# A helical minibinder against a bacterial nucleotidyltransferase domain-containing protein

The starting design, a minibinder of 74 residues, laid its first and third helices against a bacterial nucleotidyltransferase domain-containing protein.

Target sequence: MALPKGEIKKELAACLSGEREVRRIVIFGSFVTDPDPHDLDVAVFQDSDEDYLSLALKYRRATRSIARRIPLDIFPVRATGATGAFLSEIARGEVIYER

Starting binder: VPARRMSREEREKRVDRYLAPLIKRYRELKKKAGKSKAGKARIRRELRKMLRRLAPHLSPRELRMLERHVYYAL

The predicted pose of the binder on its target:
């Protein structure tokens, strides 16, 4: 049965947009480029003062329902912390939420 | 028919359990280390040591993901 990408994108945005610090959510990598992706890569642009690892854990817990269906890698991103190569990969991604 | 394996949700929860002590150790190291490039490199090195001790309990994918998080944490 084909993976319901549209439903997954909507659920992902709903799970994370409730967090006040979340500004933009971008999916990238094979989920965007491949018809049958093996995992879902997510960049979460946010302005929290929390450390990176704590945010990664929080967002992983918030998205458990999606992780049941596909391996999920979530990267909290700060404007000053992202590298050029990583930013380039994200720029080729799909914005699924922005405020 | 393959034997039952740990569900994807069970594996994700296990990774979360390993993240918790990494967060605790990161915070301890951050209090001791300065904000310099050298201080950040020291923290990253210590967290990677923890990951190496955890490696026998992690799949290759899980280990790679945690290594990426340690890299981006600083």
């Amino acid at each position: 049965m084909a993976l319901p990408k549209g439903e997954i994108k909507k659920e992902l945005a709903a799970c994370l947009s409730g967090e006040r610090e979340v500004r933009r959510i971008v999916i990238f990598g094979s989920f965007v480029t491949d018809p049958d992706p093996h995992d879902l890569d997510v960049a979460v642009f946010q302005d929290s003062d929390e450390d990176y690892l704590s945010l990664a854990l929080k967002y992983r817990r918030a998205t458990r329902s999606i992780a049941r269906r596909i391996p999920l890698d979530i990267f909290p991103v700060r404007a000053t912390g992202a590298t050029g190569a990583f930013l380039s990969e994200i720029a080729r991604g799909e914005v699924i939420y922005e405020r | 028919v393959p034997a039952r394996r740990m569900s994807r949700e069970e594996r994700e929860k296990r990774v979360d359990r390993y993240l918790a002590p990494l967060i605790k150790r990161y915070r301890e190291l951050k209090k001791k280390a300065g904000k310099s490039k050298a201080g950040k490199a020291r923290i990253r090195r210590e967290l990677r040591k923890m990951l190496r001790r955890l490696a026998p309990h992690l799949s290759p994918r899980e280990l790679r993901m945690l290594e990426r998080h340690v890299y981006y944490a600083l």

Helix 1 followed an arginine-rich target helix, pairing Glu9, Glu12 and Asp16 with positive charges, while Leu19 and Ile23 covered target Leu57. Helix 3 met target Asp73 and the aromatic rings of target Tyr52, Phe75 and Phe86. All structures and outcomes here were computed, with each verdict resting on a predicted interface and none on an experiment.

Residues belong to the binder unless marked as the target's. Each step was compared with the parent sequence, the best design up to that point.

## The hydrophobic patches

Step 1 combined L19M, R27K and Y72L. Leu19 had touched target Leu57, Arg27 had bonded to target Glu50, Asp51 and Ser54, and Tyr72 had rested on the three target rings. Predicted binding was stronger, and all three substitutions entered the parent sequence. Met19 also reached target Ala56 and Arg60, Lys27 kept the salt bridges but not the bond to serine, and Leu72 contacted the same rings. Methionine's longer reach and a compact leucine may both have improved the fit.

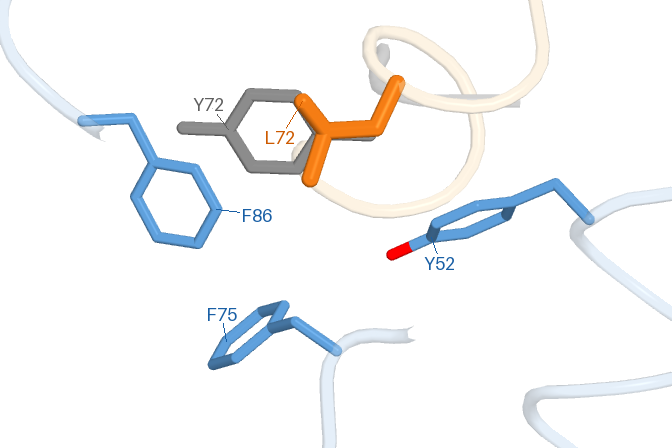
Y72L beside target Tyr52, Phe75 and Phe86, with the old side chain gray, the new one orange and target residues blue. Here and below, any dashes link polar atoms that lie close in one sampled model; some don't hold up in repeat predictions, and the text doesn't count them.

## The arginine-rich helix and the adjoining strand

Step 2 introduced R8M, K13W and L72I. Arg8 had lain against target Ala67, Arg68, Ile70 and Pro71, hydrogen-bonding to the backbone of that arginine. Lys13 had touched target Arg64, and Leu72 the rings. The variant was a far poorer predicted binder. Trp13 and Ile72 kept their partners, but Met8 shifted toward target Arg69 without the hydrogen bond, and Arg61 lost its salt bridge to target Asp73. These polar losses may have contributed.

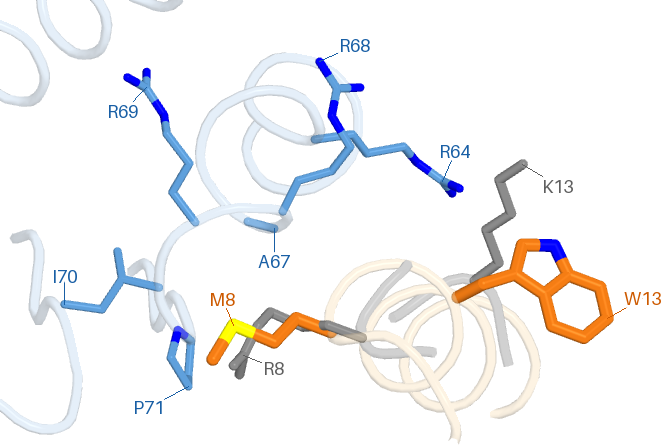
R8M and K13W with target Arg64 and the stretch from Ala67 to Pro71.

Step 3 made D16T, R61S and H69S. Asp16 had formed salt bridges with target Arg60 and Arg64, Arg61 had paired with target Asp73, and His69 had hydrogen-bonded to target Tyr52. Predicted binding became much weaker. No reliable placement of the binder emerged, plausibly because small neutral side chains replaced anchors on both helices at once.

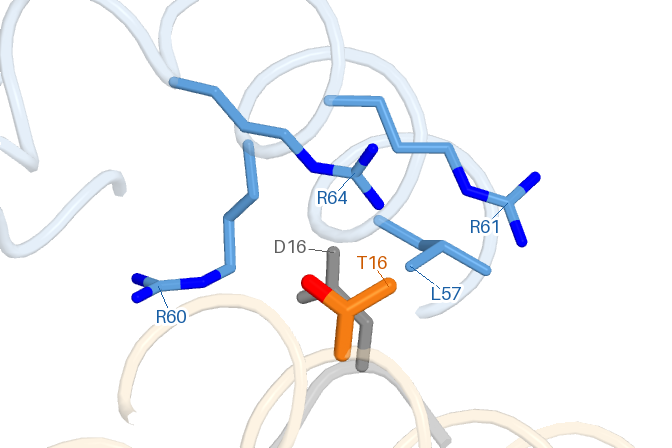
D16T with target Leu57, Arg60, Arg61 and Arg64.

In step 4, R8H, L47V and M65R altered Arg8 again, along with Leu47, which grazed target Leu53, and Met65, which lay against target Asp73. This gave a poorer predicted binder. His8 retained only target Pro71, and Val47 made no lasting contact. Arg65 touched the aspartate without forming a salt bridge, while Arg61 lost its own, so the added charge apparently brought no return.

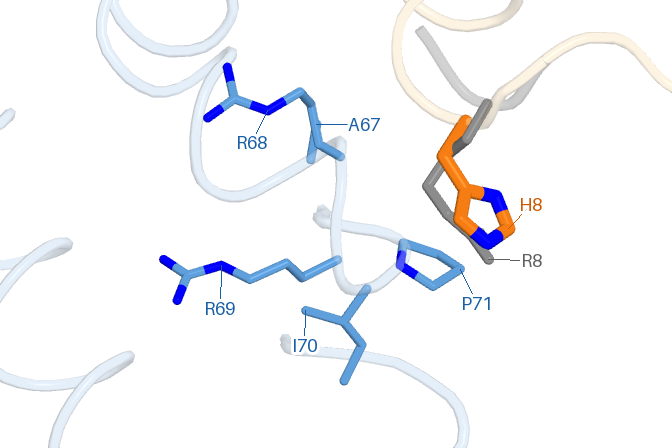
R8H beside target Ala67 through Pro71.

Step 5 brought E12Y, V15A and D16E to residues that all contacted target Arg60, Glu12 and Asp16 through salt bridges. Predicted binding was far weaker. Tyr12 made new contacts, including a hydrogen bond to target Thr63, but Ala15 hardly reached the arginine, and Glu16 paired with target Arg61 and Arg64. Target Arg60 was left without a salt bridge, which may have outweighed the added packing.

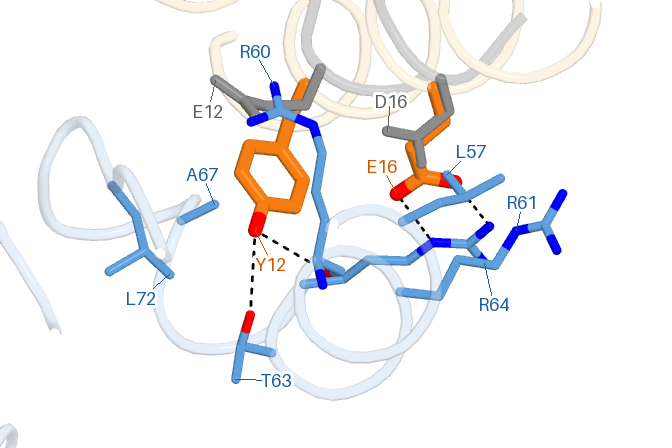
E12Y and D16E among target residues including Arg60, Arg61, Thr63 and Arg64.

Step 6 applied D16Q, K27R and R61I to residues paired, respectively, with the target's arginines, its Glu50 and Asp51, and its Asp73. A much poorer predicted binder resulted. The pose shifted, Gln16 only brushed the target, Ile61 lost steady contact, and Arg27 paired with target Asp51 alone. Removing complementary charges from both helices was the likely cost.

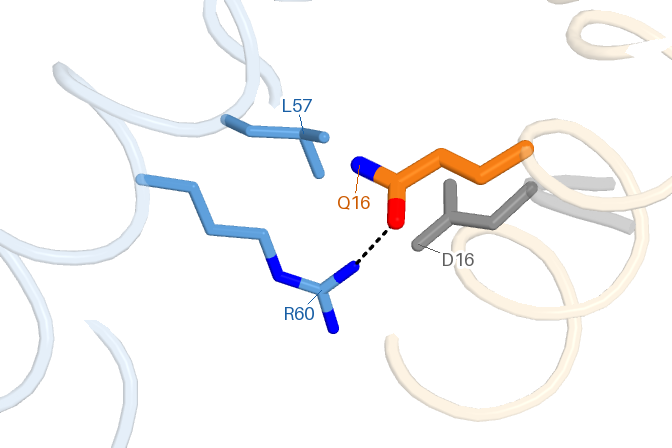
D16Q near target Leu57 and Arg60, with the old binder superimposed on the new pose.

Step 7 comprised E9R, E12P and M65K. Glu9 had paired with target Arg68, Glu12 with target Arg60, and Met65 had touched target Asp73. Predicted binding weakened sharply. Lys65 gained salt bridges to target Asp39, Asp41 and Asp73, but Arg9 and Pro12 made no stable contact. Arginine probably met repulsion from the basic surface, and proline, lacking a backbone amide hydrogen, may have distorted helix 1.

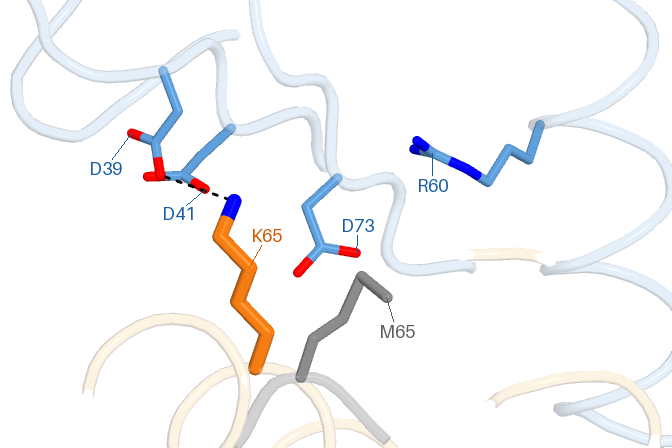
M65K with target Asp39, Asp41, Arg60 and Asp73.

## The flanks of the two helices

Step 8 joined E12A, M19I and R68W. Glu12 had paired with target Arg60, Met19 had spanned target Ala56, Leu57 and Arg60, and Arg68 had lain on target Phe75 and Phe86. Predicted binding was about the same, and the parent sequence stayed. Ala12 kept a backbone hydrogen bond to target Arg60, Ile19 touched only that residue, and Trp68 covered both phenylalanines. Arg8 lost its bond to the target backbone. That bond and the Glu12 salt bridge thus seemed dispensable, unless tryptophan offset their loss.

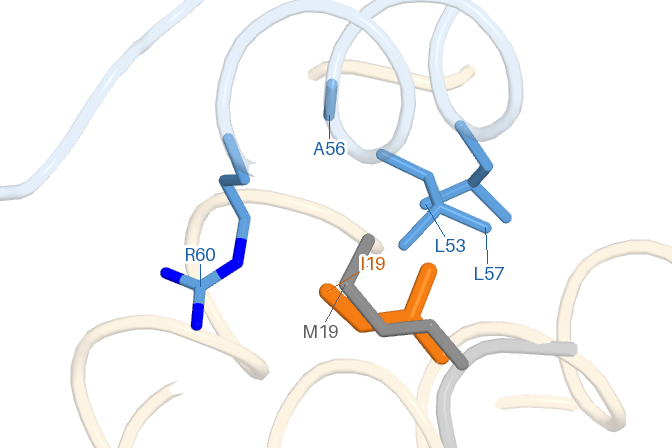
M19I with target Leu53, Ala56, Leu57 and Arg60.

In step 9, R5I changed a loop residue with no regular target contact, and K13A shortened the lysine resting on target Arg64. The variant was a comparable predicted binder and was not kept. Ile5 stayed clear of the target and Ala13 scarcely touched it, suggesting that neither original side chain contributed much.

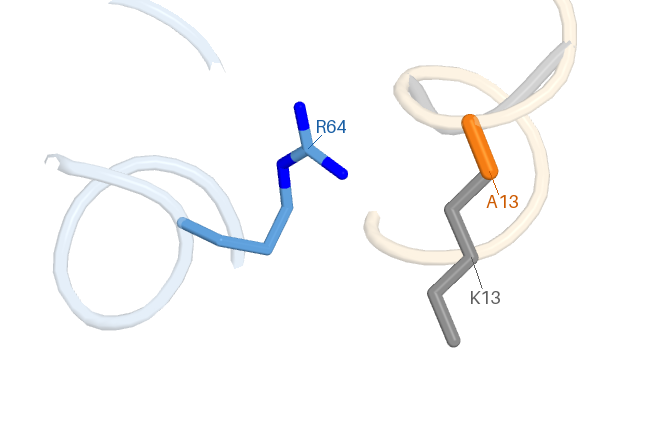
K13A beside target Arg64.

Step 10 tested K13R, Y26R and R68T. Lys13 had touched target Arg64, Tyr26 target Asp51 and Leu53, and Arg68 the target phenylalanines. Predicted binding hardly moved, leaving the parent sequence in place. Arg26 formed a salt bridge with target Asp51, Arg13 brought like charge close to target Arg64, and Thr68 kept both ring contacts. Attraction and repulsion may have cancelled.

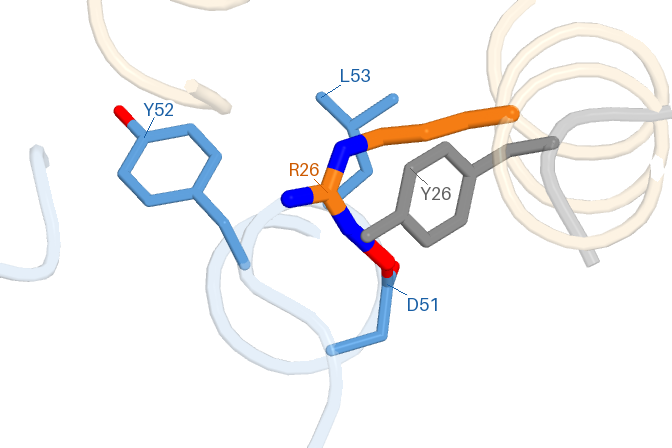
Y26R with target Asp51, Tyr52 and Leu53.

Step 11 paired E12L with R68M. Glu12 had contacted target Arg60 and Ala67, and Arg68 target Phe75 and Phe86. This was a better predicted binder and became the parent sequence. Leu12 kept the backbone hydrogen bond and packed against target Arg64 and Ala67, Met68 lay on target Phe75, and Asp16 gained a salt bridge to target Arg61. Arginine's hydrocarbon stem can support nonpolar packing, which may explain why leucine suited this charged surface, though neither substitution was tested alone.

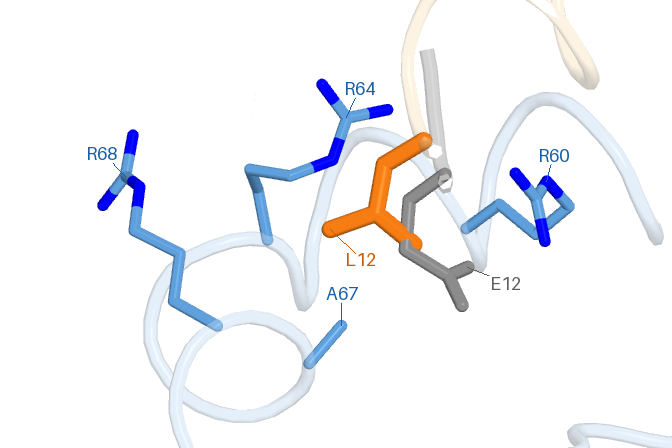
E12L with target Arg60, Arg64, Ala67 and Arg68.

## The aromatic cluster and its surroundings

Step 12 made M6Y, K30R and A73G. Of the old residues, only Ala73 had steadily touched the target, at its Tyr52 and Leu53. Predicted binding was weaker. Tyr6 remained free, Arg30 grazed target Asp51, and Gly73 lost the packing, while Leu12 lost its hold on target Arg60 and Arg64. Glycine removes a methyl group and tends to loosen helices, making it a plausible cause.

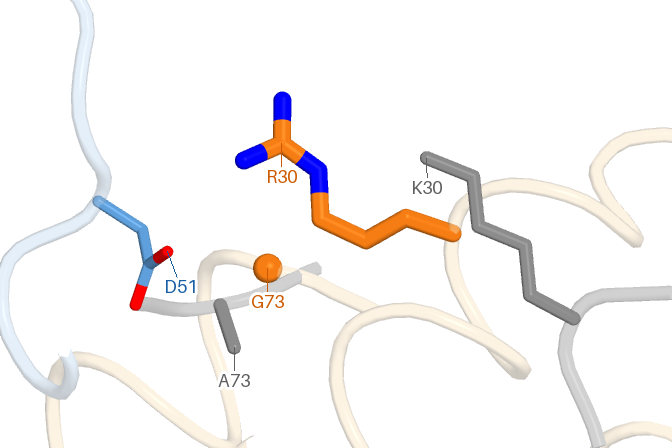
A73G and K30R with target Asp51, the old binder overlaid on the new pose.

Step 13 combined V15E, M68Q and L72I. Val15 had packed against target Arg60, Met68 against target Phe75, and Leu72 against all three rings. The outcome was a far poorer predicted binder. Glu15 added a salt bridge to target Arg60, and Gln68 and Ile72 kept their partners, although Met65 left target Asp73. The contacts hardly explained so large a drop. As in step 2, isoleucine's branch near the backbone may have fitted poorly.

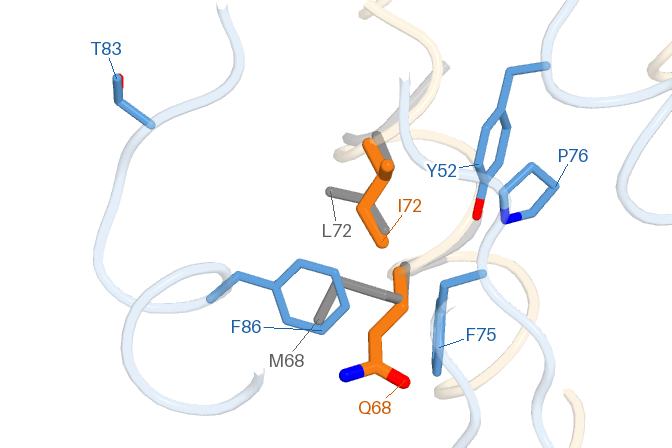
L72I and M68Q with target Tyr52, Phe75, Pro76, Thr83 and Phe86.

Step 14 introduced E9Q, V15A and L72T, where the old residues had met target Arg68, target Arg60 and the rings, respectively. Predicted binding was much weaker. The complex had no dependable pose. Threonine branches like isoleucine and is also polar, so it may have suited the rings badly, but a charge and a small packing group were removed too.

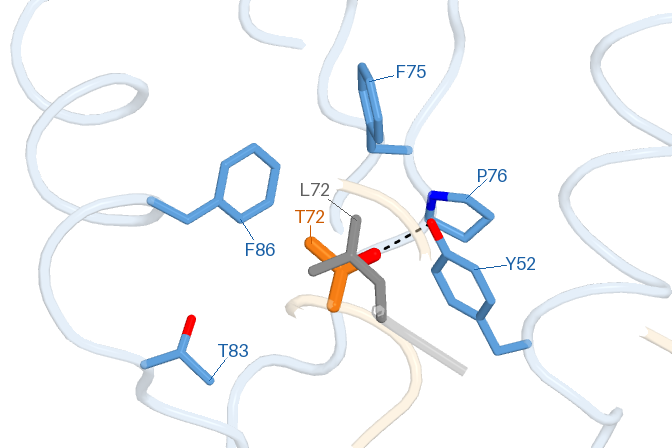
L72T with target Tyr52, Phe75, Pro76, Thr83 and Phe86.

## The face of helix 1

In step 15, L12M and D16E lengthened two side chains. Leu12 had packed on target Arg64 and Ala67, and Asp16 had paired with target Arg60, Arg61 and Arg64. The change produced a poorer predicted binder. Met12 reached target Arg68 but lost the backbone hydrogen bond to target Arg60. Glu16 again failed to form a salt bridge with the latter, suggesting that aspartate's shorter reach placed the charge better.

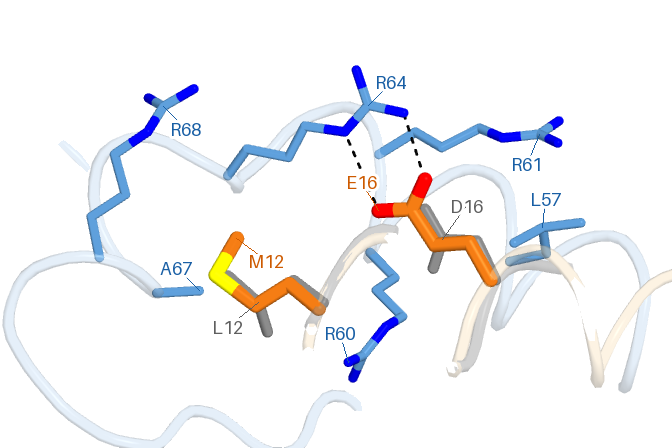
L12M and D16E with target Leu57, Arg60, Arg61, Arg64, Ala67 and Arg68.

Step 16 made L22F and L63R. Leu22 had just brushed target Leu53, and Leu63 had no consistent target contact. Predicted binding was far weaker. Phe22 still only grazed the target and Arg63 stayed away, so the contacts offered no explanation. The binder's own packing may have been disturbed.

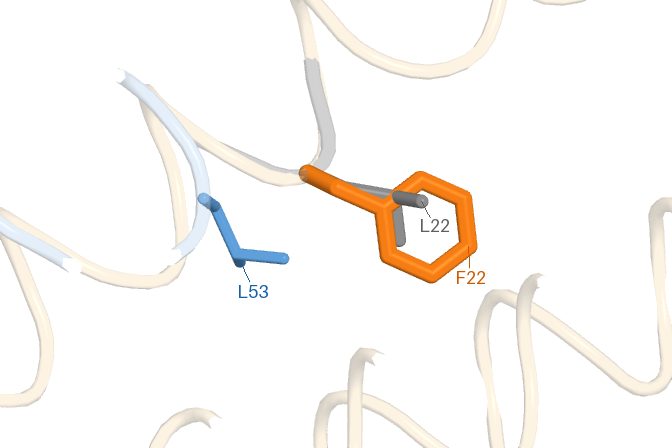
L22F beside target Leu53.

## The interface as a whole

The best design came from step 11 and carried E12L, L19M, R27K, R68M and Y72L. It was a far better predicted binder than the starting design, with a confidently modelled interface.

Final binder: VPARRMSREERLKRVDRYMAPLIKRYKELKKKAGKSKAGKARIRRELRKMLRRLAPHLSPRELRMLEMHVYLAL

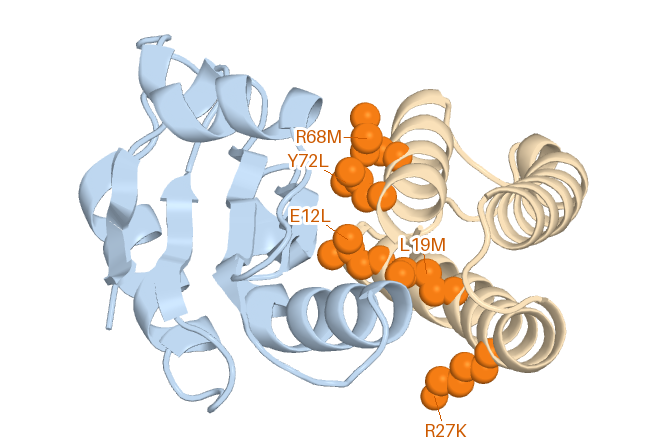
The final complex, with the target pale blue, the binder pale orange and side chains differing from the start as orange spheres.

Because substitutions always came in groups, preferences at single positions remained inferences. Along the target's basic helix, the predictions favored aspartate at binder position 16, flanked by nonpolar Leu12, Val15, Met19 and Ile23, with Arg8 and Glu9 at one end. They favored positive residues opposite the target's acids: Lys27 at target Asp51 and Arg61 at target Asp73. Against the target's aromatic cluster, they favored Leu72, His69 and Ala73, with Met68 alongside. Positions 5, 13 and 26 appeared more forgiving.

The predictions disfavored replacing Asp16, even with glutamate, removing the charge at 9 or 61, placing isoleucine or threonine at 72, and putting proline at 12 or glycine at 73. They also argued against adding bulk at 22 together with charge at 63, where the original leucines had little or no contact with the target.